Engineer: The target is NTF2 fold immunity protein domain-containing protein, from Flavobacterium.

Target sequence: MKYTYDTPEEAVASLEKAYSNEDINAIILCKDFIEEAKFILEQTVEAYNLENIELIEETAKALESSLVLTLQENGFPNFKNLKSEIFNLQRFKDNIYVVDERVTYPDNTIYETRIFLSFKNGVWKVALVEE

Starting nanobody, numbered straight along the chain: QVQLQESGGGLVQAGGSLRLSCAAAGRTSTLVAYGWFRQAPGKEREFVGTMIQSSDRAYYADSVKGRFIISRDNAKNTVYLQMNSLKPEDTAVYYCAALRATGDYGSYKYYWGQGTQVTVSS

Predicted starting complex, target first:
């Protein structure tokens, strides 16, 4: 499977393709668990505790393990036959960006979400899907 | 879905000890971490400590480090907060929390208990 990460749109599409193919290794590579961990810890731990790199790294590893187990227990999302549109790219802070995603189902039902992405060394990854 | 129930709160003299329990029921195998938080009257909820499920490593707020110990009994699906050398400023409602990554490809959810009151008298 070919996965590309050169743009925010490619990063989201690659993650959705990896889910649809049930490709756990590709799913892990499409995600930035370190930045996800930072988002979560900022909401629940005082800011000075975010200097604890070991906590961030352990949380990120636990998030990865939890996701894999969840997919194994509940199955994988499937994005085949769905239309995904990415728009409204904005910088959030540092190397973190946010986009809007509109997903249209074959029955014309529409869902919109916000997706936070990291951009590091030319590579885009999904950090957090809001809502 | 996970349900959390705290117990073990009460009245204790300054310098004393108390152990809180947090019984977890439901789907616990996919949890990322357990946490303890507290809220004193008129104050915002404050982080106390967390334990990462995959490593059993615990991390603490500076205000309780060295005095509080988080431990876990996997057979009982129970997390404990051992509170030693208690001070009046430790008076608060203590909440257990659990973190799960959901199946919505990057979402997460916190589950909260109802809380248990700890009162430390001088």
């Amino acid at each position: 499977m070919k996965y590309t990460y050169d743009t925010p749109e490619e990063a989201v599409a690659s993650l959705e393709k990896a889910y649809s193919n049930e490709d756990i290794n590709a799913i892990i590579l499409c995600k930035d668990f370190i930045e996800e961990a930072k988002f979560i810890l900022e909401q629940t731990v005082e800011a000075y505790n975010l200097e604890n790199i070991e906590l961030i790294e352990e949380t990120a590893k636990a998030l990865e393990s939890s996701l894999v187990l969840t997919l194994q227990e509940n199955g994988f999302p499937n994005f085949k036959n769905l239309k995904s549109e990415i728009f409204n790219l904005q910088r959030f802070k540092d190397n973190i960006y946010v986009v809007d995603e509109r997903v249209t189902y074959p029955d014309n039902t529409i869902y919109e979400t916000r997706i936070f992405l990291s951009f590091k060394n030319g590579v885009w990854k999904v950090a957090l899907v809001e809502e | 879905q996970v349900q959390l129930q705290e117990s073990g709160g009460g009245l204790v003299q300054a310098g004393g000890s108390l152990r809180l329990s947090c019984a977890a029921a439901g789907r616990t195998s996919t949890l990322v971490a357990y946490g303890w938080f507290r809220q004193a009257p008129g104050k915002e909820r404050e982080f106390v400590g967390t334990m990462i499920q995959s490593s059993d490593r615990a991390y603490y707020a500076d205000s309780v480090k060295g005095r509080f110990i988080i431990s876990r009994d996997n057979a009982k699906n129970t997390v404990y907060l051992q509170m030693n050398s208690l001070k009046p400023e430790d008076t608060a409602v203590y909440y257990c929390a659990a973190l799960r990554a959901t199946g919505d490809y990057g979402s997460y959810k916190y589950y909260w208990g109802q809380g248990t009151q700890v009162t430390v008298s001088s």

Analyst: Nothing here is measured in a lab: the structures are computed, and each effect is called from how a structure prediction model scores the interface.

Engineer: Start with Val32Gln, in the nanobody's first binding loop, CDR1. The valine packs against the target's Ala62 and Leu63. What does glutamine do there?

Analyst: Predicted affinity falls sharply, so the working design keeps Val32. The model no longer places the mutant confidently on the target, so there are no new contacts to read. A likely reason is that a polar side chain suits this greasy patch poorly.

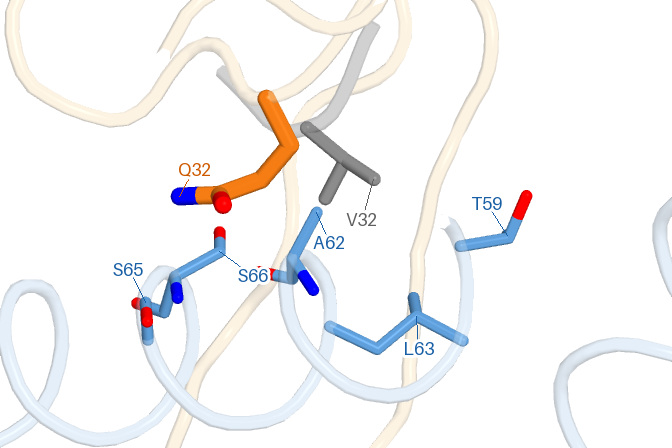
Val32Gln laid onto the earlier design's pose, with the old side chain in gray, the new one in orange and target residues including Ala62 and Leu63 in blue. The close-ups each come from a single predicted structure, whose polar contacts are dashed; a bond that most other predictions lack is treated as absent in the text.

Engineer: Next is Arg100Asp, in CDR3, the third loop. The arginine has no steady contact with the target. Does reversing its charge matter?

Analyst: The modelled interface improves, and Asp100 joins the working design. The aspartate makes no steady target contact either. Elsewhere, the binder's Thr102 now packs on the target's Thr70, while binder Arg27 loses its salt bridge to Glu73 and its hydrogen bond to Asn74. These contacts don't explain the gain.

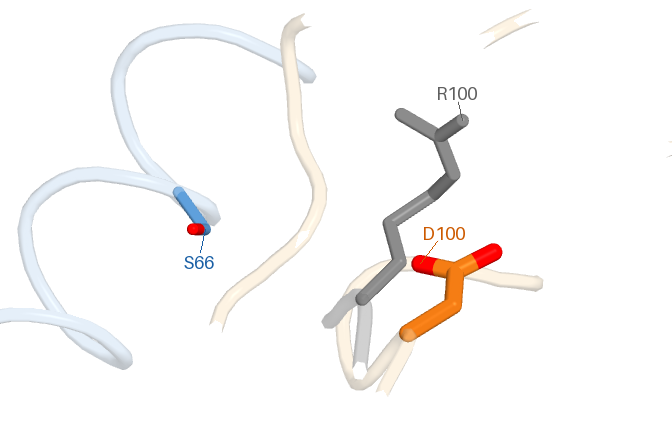
Arg100Asp, shown with the target's Ser66.

Engineer: Leu99Phe is also in CDR3. The leucine packs on the target's Ile40. Would a larger, aromatic side chain do better?

Analyst: This mutant ranks worse than the working design, so Leu99 stays. Phe99 still packs on Ile40, and binder Asp104 even gains a hydrogen bond to Tyr19 and a salt bridge to Lys31 on the target. Thr102 loses its packing on Thr70. Perhaps the bulkier ring is harder to accommodate, but the contacts alone don't settle it.

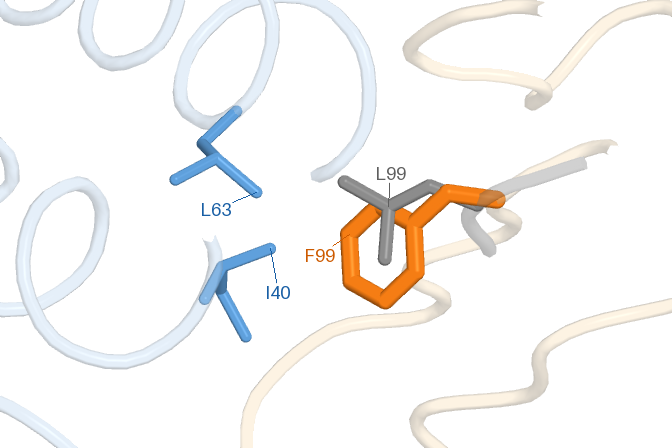
Leu99Phe, shown with the target's Ile40 and Leu63.

Engineer: Now a double mutant, Ser29Asp + Tyr108Gln. Ser29, in CDR1, only grazes the target's Leu69 and Glu73. Tyr108, in CDR3, packs on Ile40 and Leu128.

Analyst: Predicted affinity decreases, and neither mutation is kept. Asp29 packs on Leu69 but sits near Glu73, which is also negative. Gln108 gives up the tyrosine's packing for a hydrogen bond to Glu36. Like charges at one site and lost aromatic packing at the other could each contribute, but the pair can't be separated.

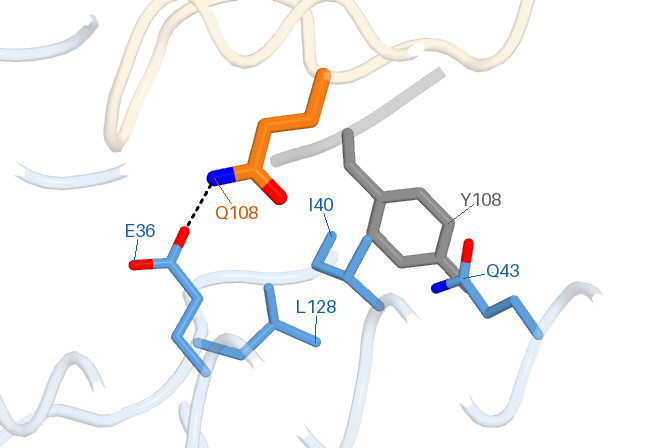
Tyr108Gln from the double mutant, shown with the target's Glu36, Ile40, Gln43 and Leu128.

Engineer: Tyr110Phe, near the end of CDR3, removes just a hydroxyl. The tyrosine packs on the target's Thr44 and hydrogen-bonds to it. Is the ring enough?

Analyst: Not by this prediction: the mutant is less likely to bind, and Tyr110 stays. Phe110 keeps the packing on Thr44 but cannot make the hydrogen bond, and that loss probably accounts for at least part of the drop.

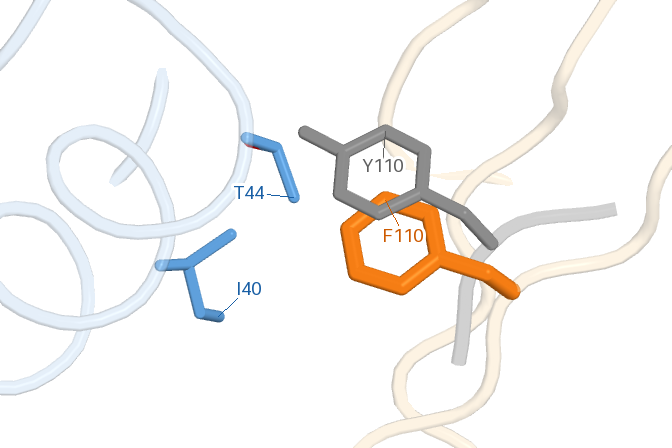
Tyr110Phe, shown with the target's Ile40 and Thr44.

Engineer: Arg57Gly moves to CDR2, the second loop. The arginine forms a salt bridge with the target's Glu54 and packs on Glu58. What happens without a side chain?

Analyst: The modelled interface deteriorates, so the arginine remains. Gly57 has no steady target contact. Binder Tyr59 picks up a hydrogen bond to Glu58, which evidently doesn't make up the difference. Losing a positive charge opposite two glutamates is the likely cause.

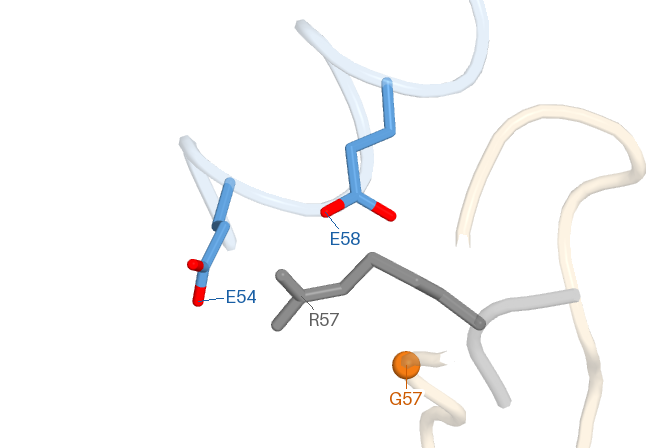
Arg57Gly, shown with the target's Glu54 and Glu58.

Engineer: Another pair: Ser29Arg + Arg57Lys. Ser29 still only skims Leu69 and Glu73, while Arg57 has the contacts just described.

Analyst: Predicted affinity rises, and both mutations enter the working design. Arg29 forms a salt bridge with the target's Glu73. Lys57 bridges both Glu54 and Glu58 and still packs on Glu58, while Tyr59 gains a hydrogen bond to Glu54. Positive side chains facing acidic ones fit the result, though how much each mutation contributes is unknown.

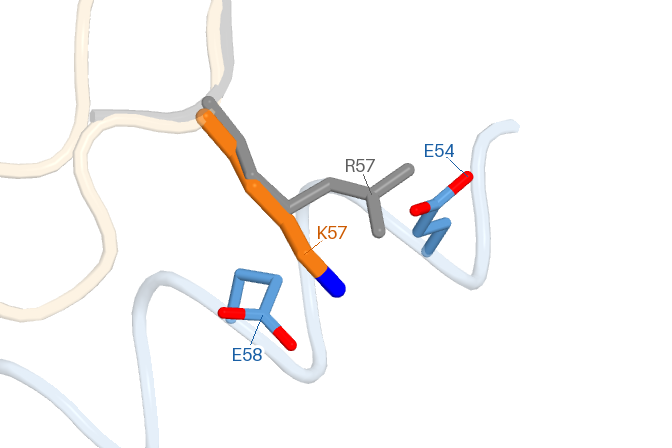
Arg57Lys from the double mutant, shown with the target's Glu54 and Glu58.

Engineer: Ser107Gly, back in CDR3. The serine packs on the target's Glu131. Does trimming it away cost anything?

Analyst: Hardly anything: the mutant ranks about level with the working design, which keeps Ser107. Gly107 makes only slight contact with Glu36, Leu128 and Val129. The serine's packing seems to contribute little in this context.

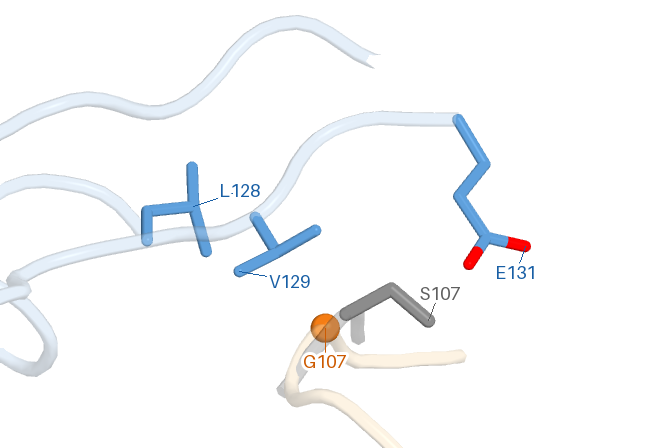
Ser107Gly, shown with the target's Leu128, Val129 and Glu131.

Engineer: Tyr108Trp tests a bigger aromatic ring where tyrosine packs on Ile40 and Leu128.

Analyst: Predicted affinity is essentially unchanged, and Tyr108 stays. Trp108 packs on the target's Ile40 and Gln43 instead, and binder Tyr110 loses its hydrogen bond to Thr44. One aromatic side chain seems able to stand in for the other here.

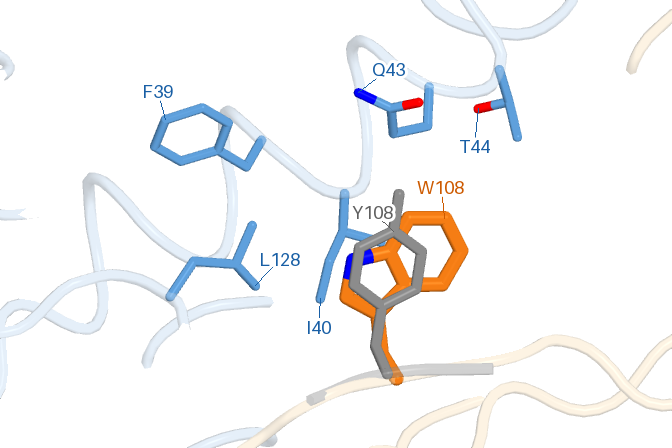
Tyr108Trp, shown with target residues including Ile40, Gln43, Thr44 and Leu128.

Engineer: Gly106Leu, also in CDR3, adds a side chain where there is none. The glycine's backbone hydrogen-bonds with the backbone of the target's Val129. Is that worth disturbing?

Analyst: By the model, yes: the mutant is more likely to bind, and Leu106 is carried forward. The bond to Val129 goes, but the leucine packs on the target's Leu67, Thr70, Leu71 and Pro77, a largely greasy surface that plausibly favors it. The backbones of Asp104 and Tyr105 also gain hydrogen bonds to Glu131, and Arg27 gains one to Thr70. In exchange, Tyr108 leaves Ile40 and Leu128, and Tyr110 again loses its hydrogen bond to Thr44.

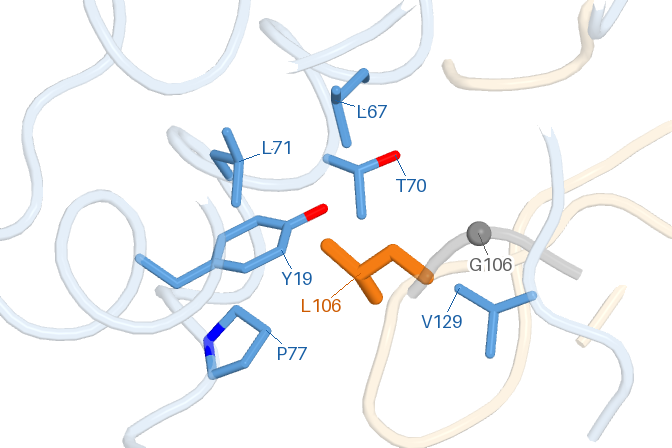
Gly106Leu, shown with target residues including Leu67, Thr70, Leu71, Pro77 and Val129.

Engineer: Next door is Tyr105Asn. The tyrosine hydrogen-bonds to the target's Glu16 and Glu101 and packs on Glu16, Phe79, Val129 and Glu131. Its backbone also bonds to Tyr19 and Glu131. Can a small polar residue replace it?

Analyst: The mutant ranks worse, so Tyr105 is retained. Asn105 keeps only packing on Glu131. Tyr108 returns to Ile40 and also packs on Gln43, but Asp104 and Arg27 lose their hydrogen bonds to Glu131 and Thr70. Losing the large aromatic side chain is the likeliest problem.

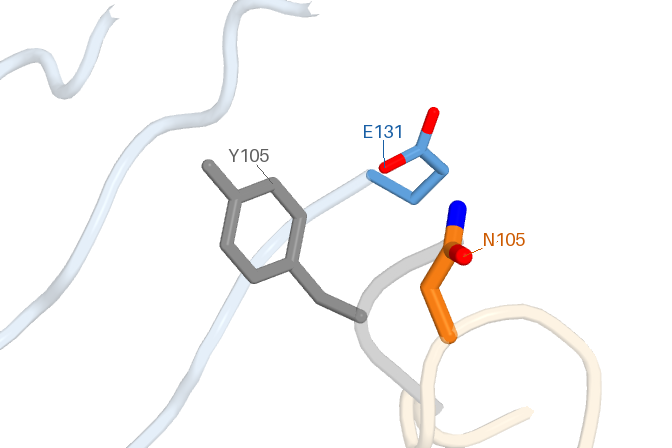
Tyr105Asn, with the old binder laid onto the new pose, beside the target's Glu131.

Engineer: And Tyr105Thr, at the same position, with the same tyrosine contacts at stake?

Analyst: Predicted affinity drops a long way, and the tyrosine stays again. Thr105 makes only faint contact with Tyr19, Val129 and Glu131. Tyr108 regains Ile40 and Leu128, yet Leu106 no longer packs on Leu67. As with asparagine, a small side chain cannot replace the ring's broad packing.

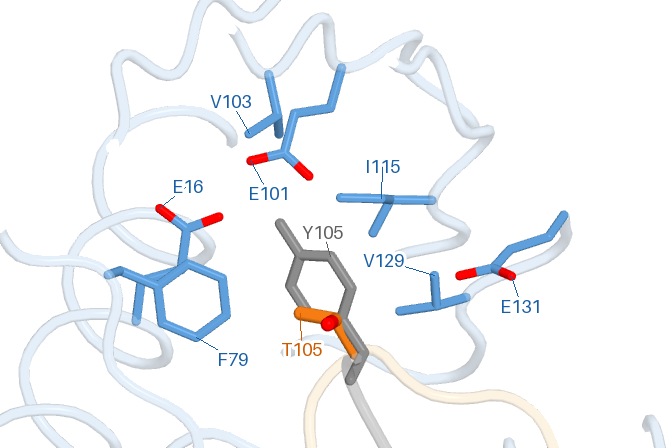
Tyr105Thr, shown with target residues including Glu16, Phe79, Glu101, Val129 and Glu131.

Engineer: Arg27Pro + Tyr59Leu spans two loops. Arg27, in CDR1, hydrogen-bonds to the target's Thr70. Tyr59, in CDR2, hydrogen-bonds to Glu54 and packs on Glu54 and Leu55.

Analyst: The modelled interface worsens, and neither mutation is adopted. Pro27 has no steady target contact. Leu59 packs on Glu54, Leu55 and Glu58 but cannot make the tyrosine's hydrogen bond. Either loss might matter; the double mutant doesn't say which.

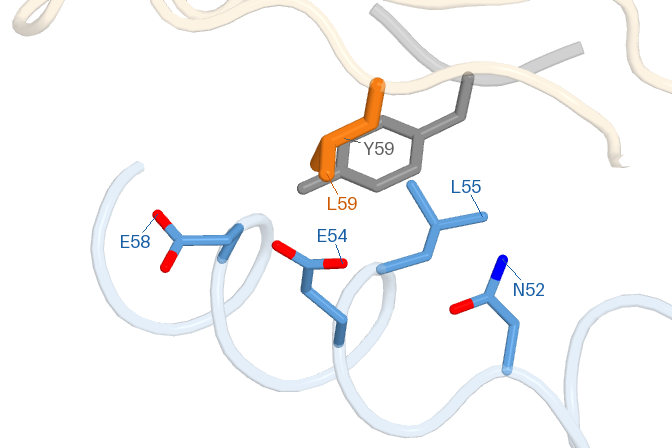
Tyr59Leu from the double mutant, shown with the target's Asn52, Glu54, Leu55 and Glu58.

Engineer: Arg27Thr + Val32Ile replaces that same arginine, and lengthens the valine on Ala62 and Leu63 slightly.

Analyst: Predicted affinity falls by a large margin, so both original residues remain. Thr27 has no steady target contact, while Ile32 packs on the same two residues as valine. Tyr59 also loses its hydrogen bond to Glu54, and binder Phe37 its packing on Thr44. The contacts don't show which mutation is to blame.

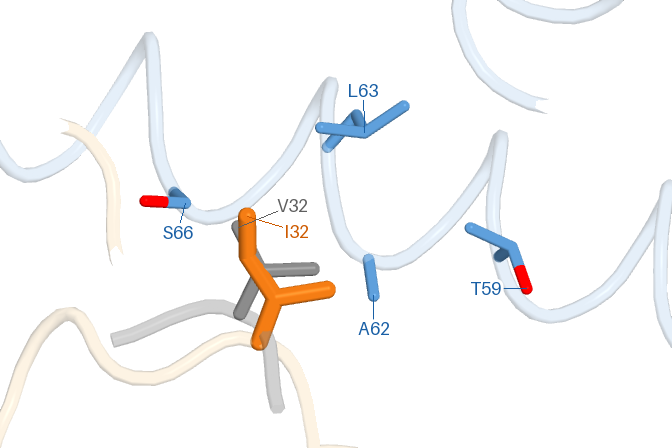
Val32Ile from the double mutant, shown with the target's Thr59, Ala62, Leu63 and Ser66.

Engineer: Tyr59Thr tests the CDR2 tyrosine alone, the one touching Glu54 and Leu55.

Analyst: It is much less likely to bind, by the model, and Tyr59 stays. Thr59 packs only on Leu55. Further away, Arg27 loses its bond to Thr70, and Tyr105 its bonds to Glu16 and Glu101. The smaller side chain probably leaves too little contact here.

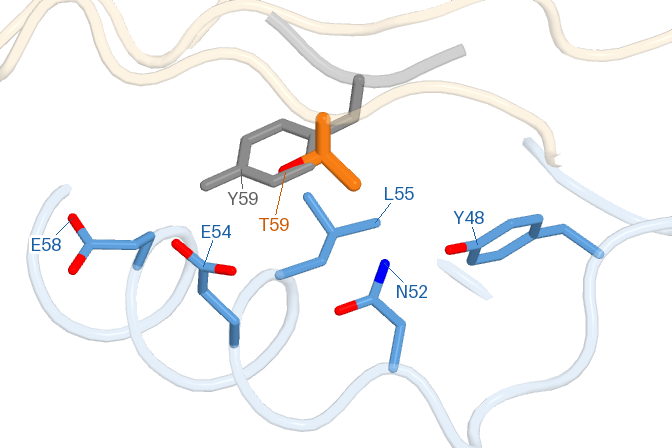
Tyr59Thr, shown with target residues including Asn52, Glu54, Leu55 and Glu58.

Engineer: Ser54Ile + Asp104Ala pairs CDR2 with CDR3. Ser54 barely reaches Ala62. Asp104's backbone hydrogen-bonds to Glu131, although its negative side chain lies near that glutamate.

Analyst: Predicted affinity declines, and the working design is unchanged. Ile54 gains packing on the target's Lys61, Ala62 and Ser65, and Ala104 removes the like charge but keeps only faint contact with Glu131. The lost backbone bond may outweigh those apparent benefits, but the two mutations remain entangled.

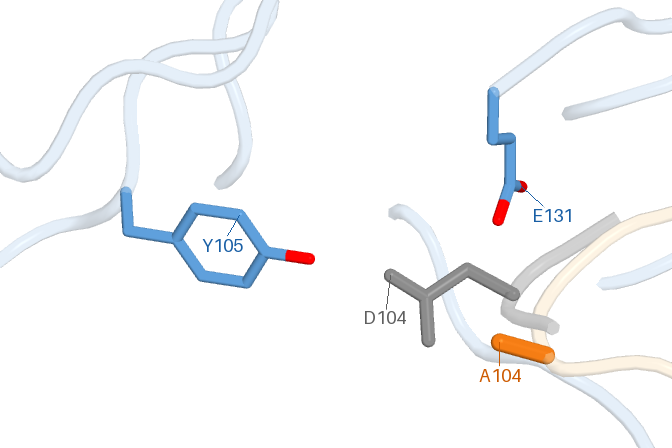
Asp104Ala from the double mutant, shown with the target's Tyr105 and Glu131.

Engineer: So which design comes out on top?

Analyst: The one carrying Arg100Asp, Ser29Arg + Arg57Lys and Gly106Leu. It ranks far better than the starting nanobody, with a confidently predicted interface.

Best design: QVQLQESGGGLVQAGGSLRLSCAAAGRTRTLVAYGWFRQAPGKEREFVGTMIQSSDKAYYADSVKGRFIISRDNAKNTVYLQMNSLKPEDTAVYYCAALDATGDYLSYKYYWGQGTQVTVSS

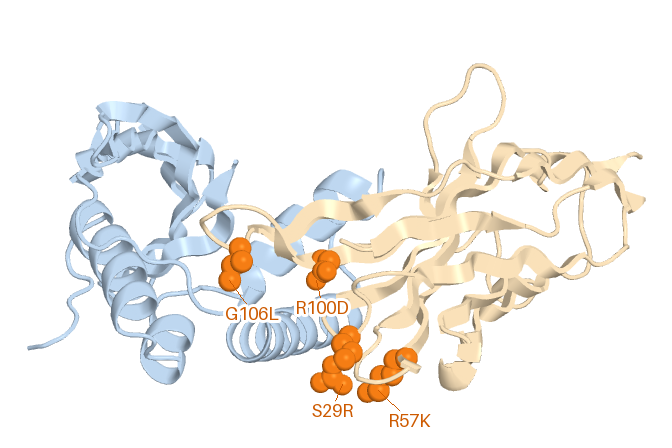
The whole final complex, with the target in pale blue, the binder in pale orange and the side chains that differ from the start as orange spheres.

Engineer: What does this target want from a binder?

Analyst: The predictions favor matching its acidic and greasy patches separately. Position 57 wants a positive side chain facing Glu54 and Glu58. Arginine at 29 suits Glu73, though its support comes from a double mutant. Position 32 wants a greasy side chain on Ala62 and Leu63: glutamine fares badly, while isoleucine was never isolated. Leucine at 106 suits the patch around Leu67 and Leu71.

Engineer: And the aromatic positions?

Analyst: Keep tyrosine at 105 and 59, where small replacements cost the most. At 108, tyrosine and tryptophan look interchangeable. Tyrosine beats phenylalanine at 110, although its hydrogen bond to Thr44 is absent from the final model, so that bond can't be the whole story. At 99, leucine is favored over phenylalanine.

Engineer: What should be avoided?

Analyst: Polar side chains on the greasy patch, small ones in place of Tyr59 or Tyr105, and the loss of positive charge at 57. Negative charge beside the target's glutamates is a reasonable worry, but Ser29Asp was only tried in a pair. Arg27 and Asp104 are also best left alone for now, since their replacements were only tested alongside other mutations. The benefit of Asp100 remains unexplained by contacts.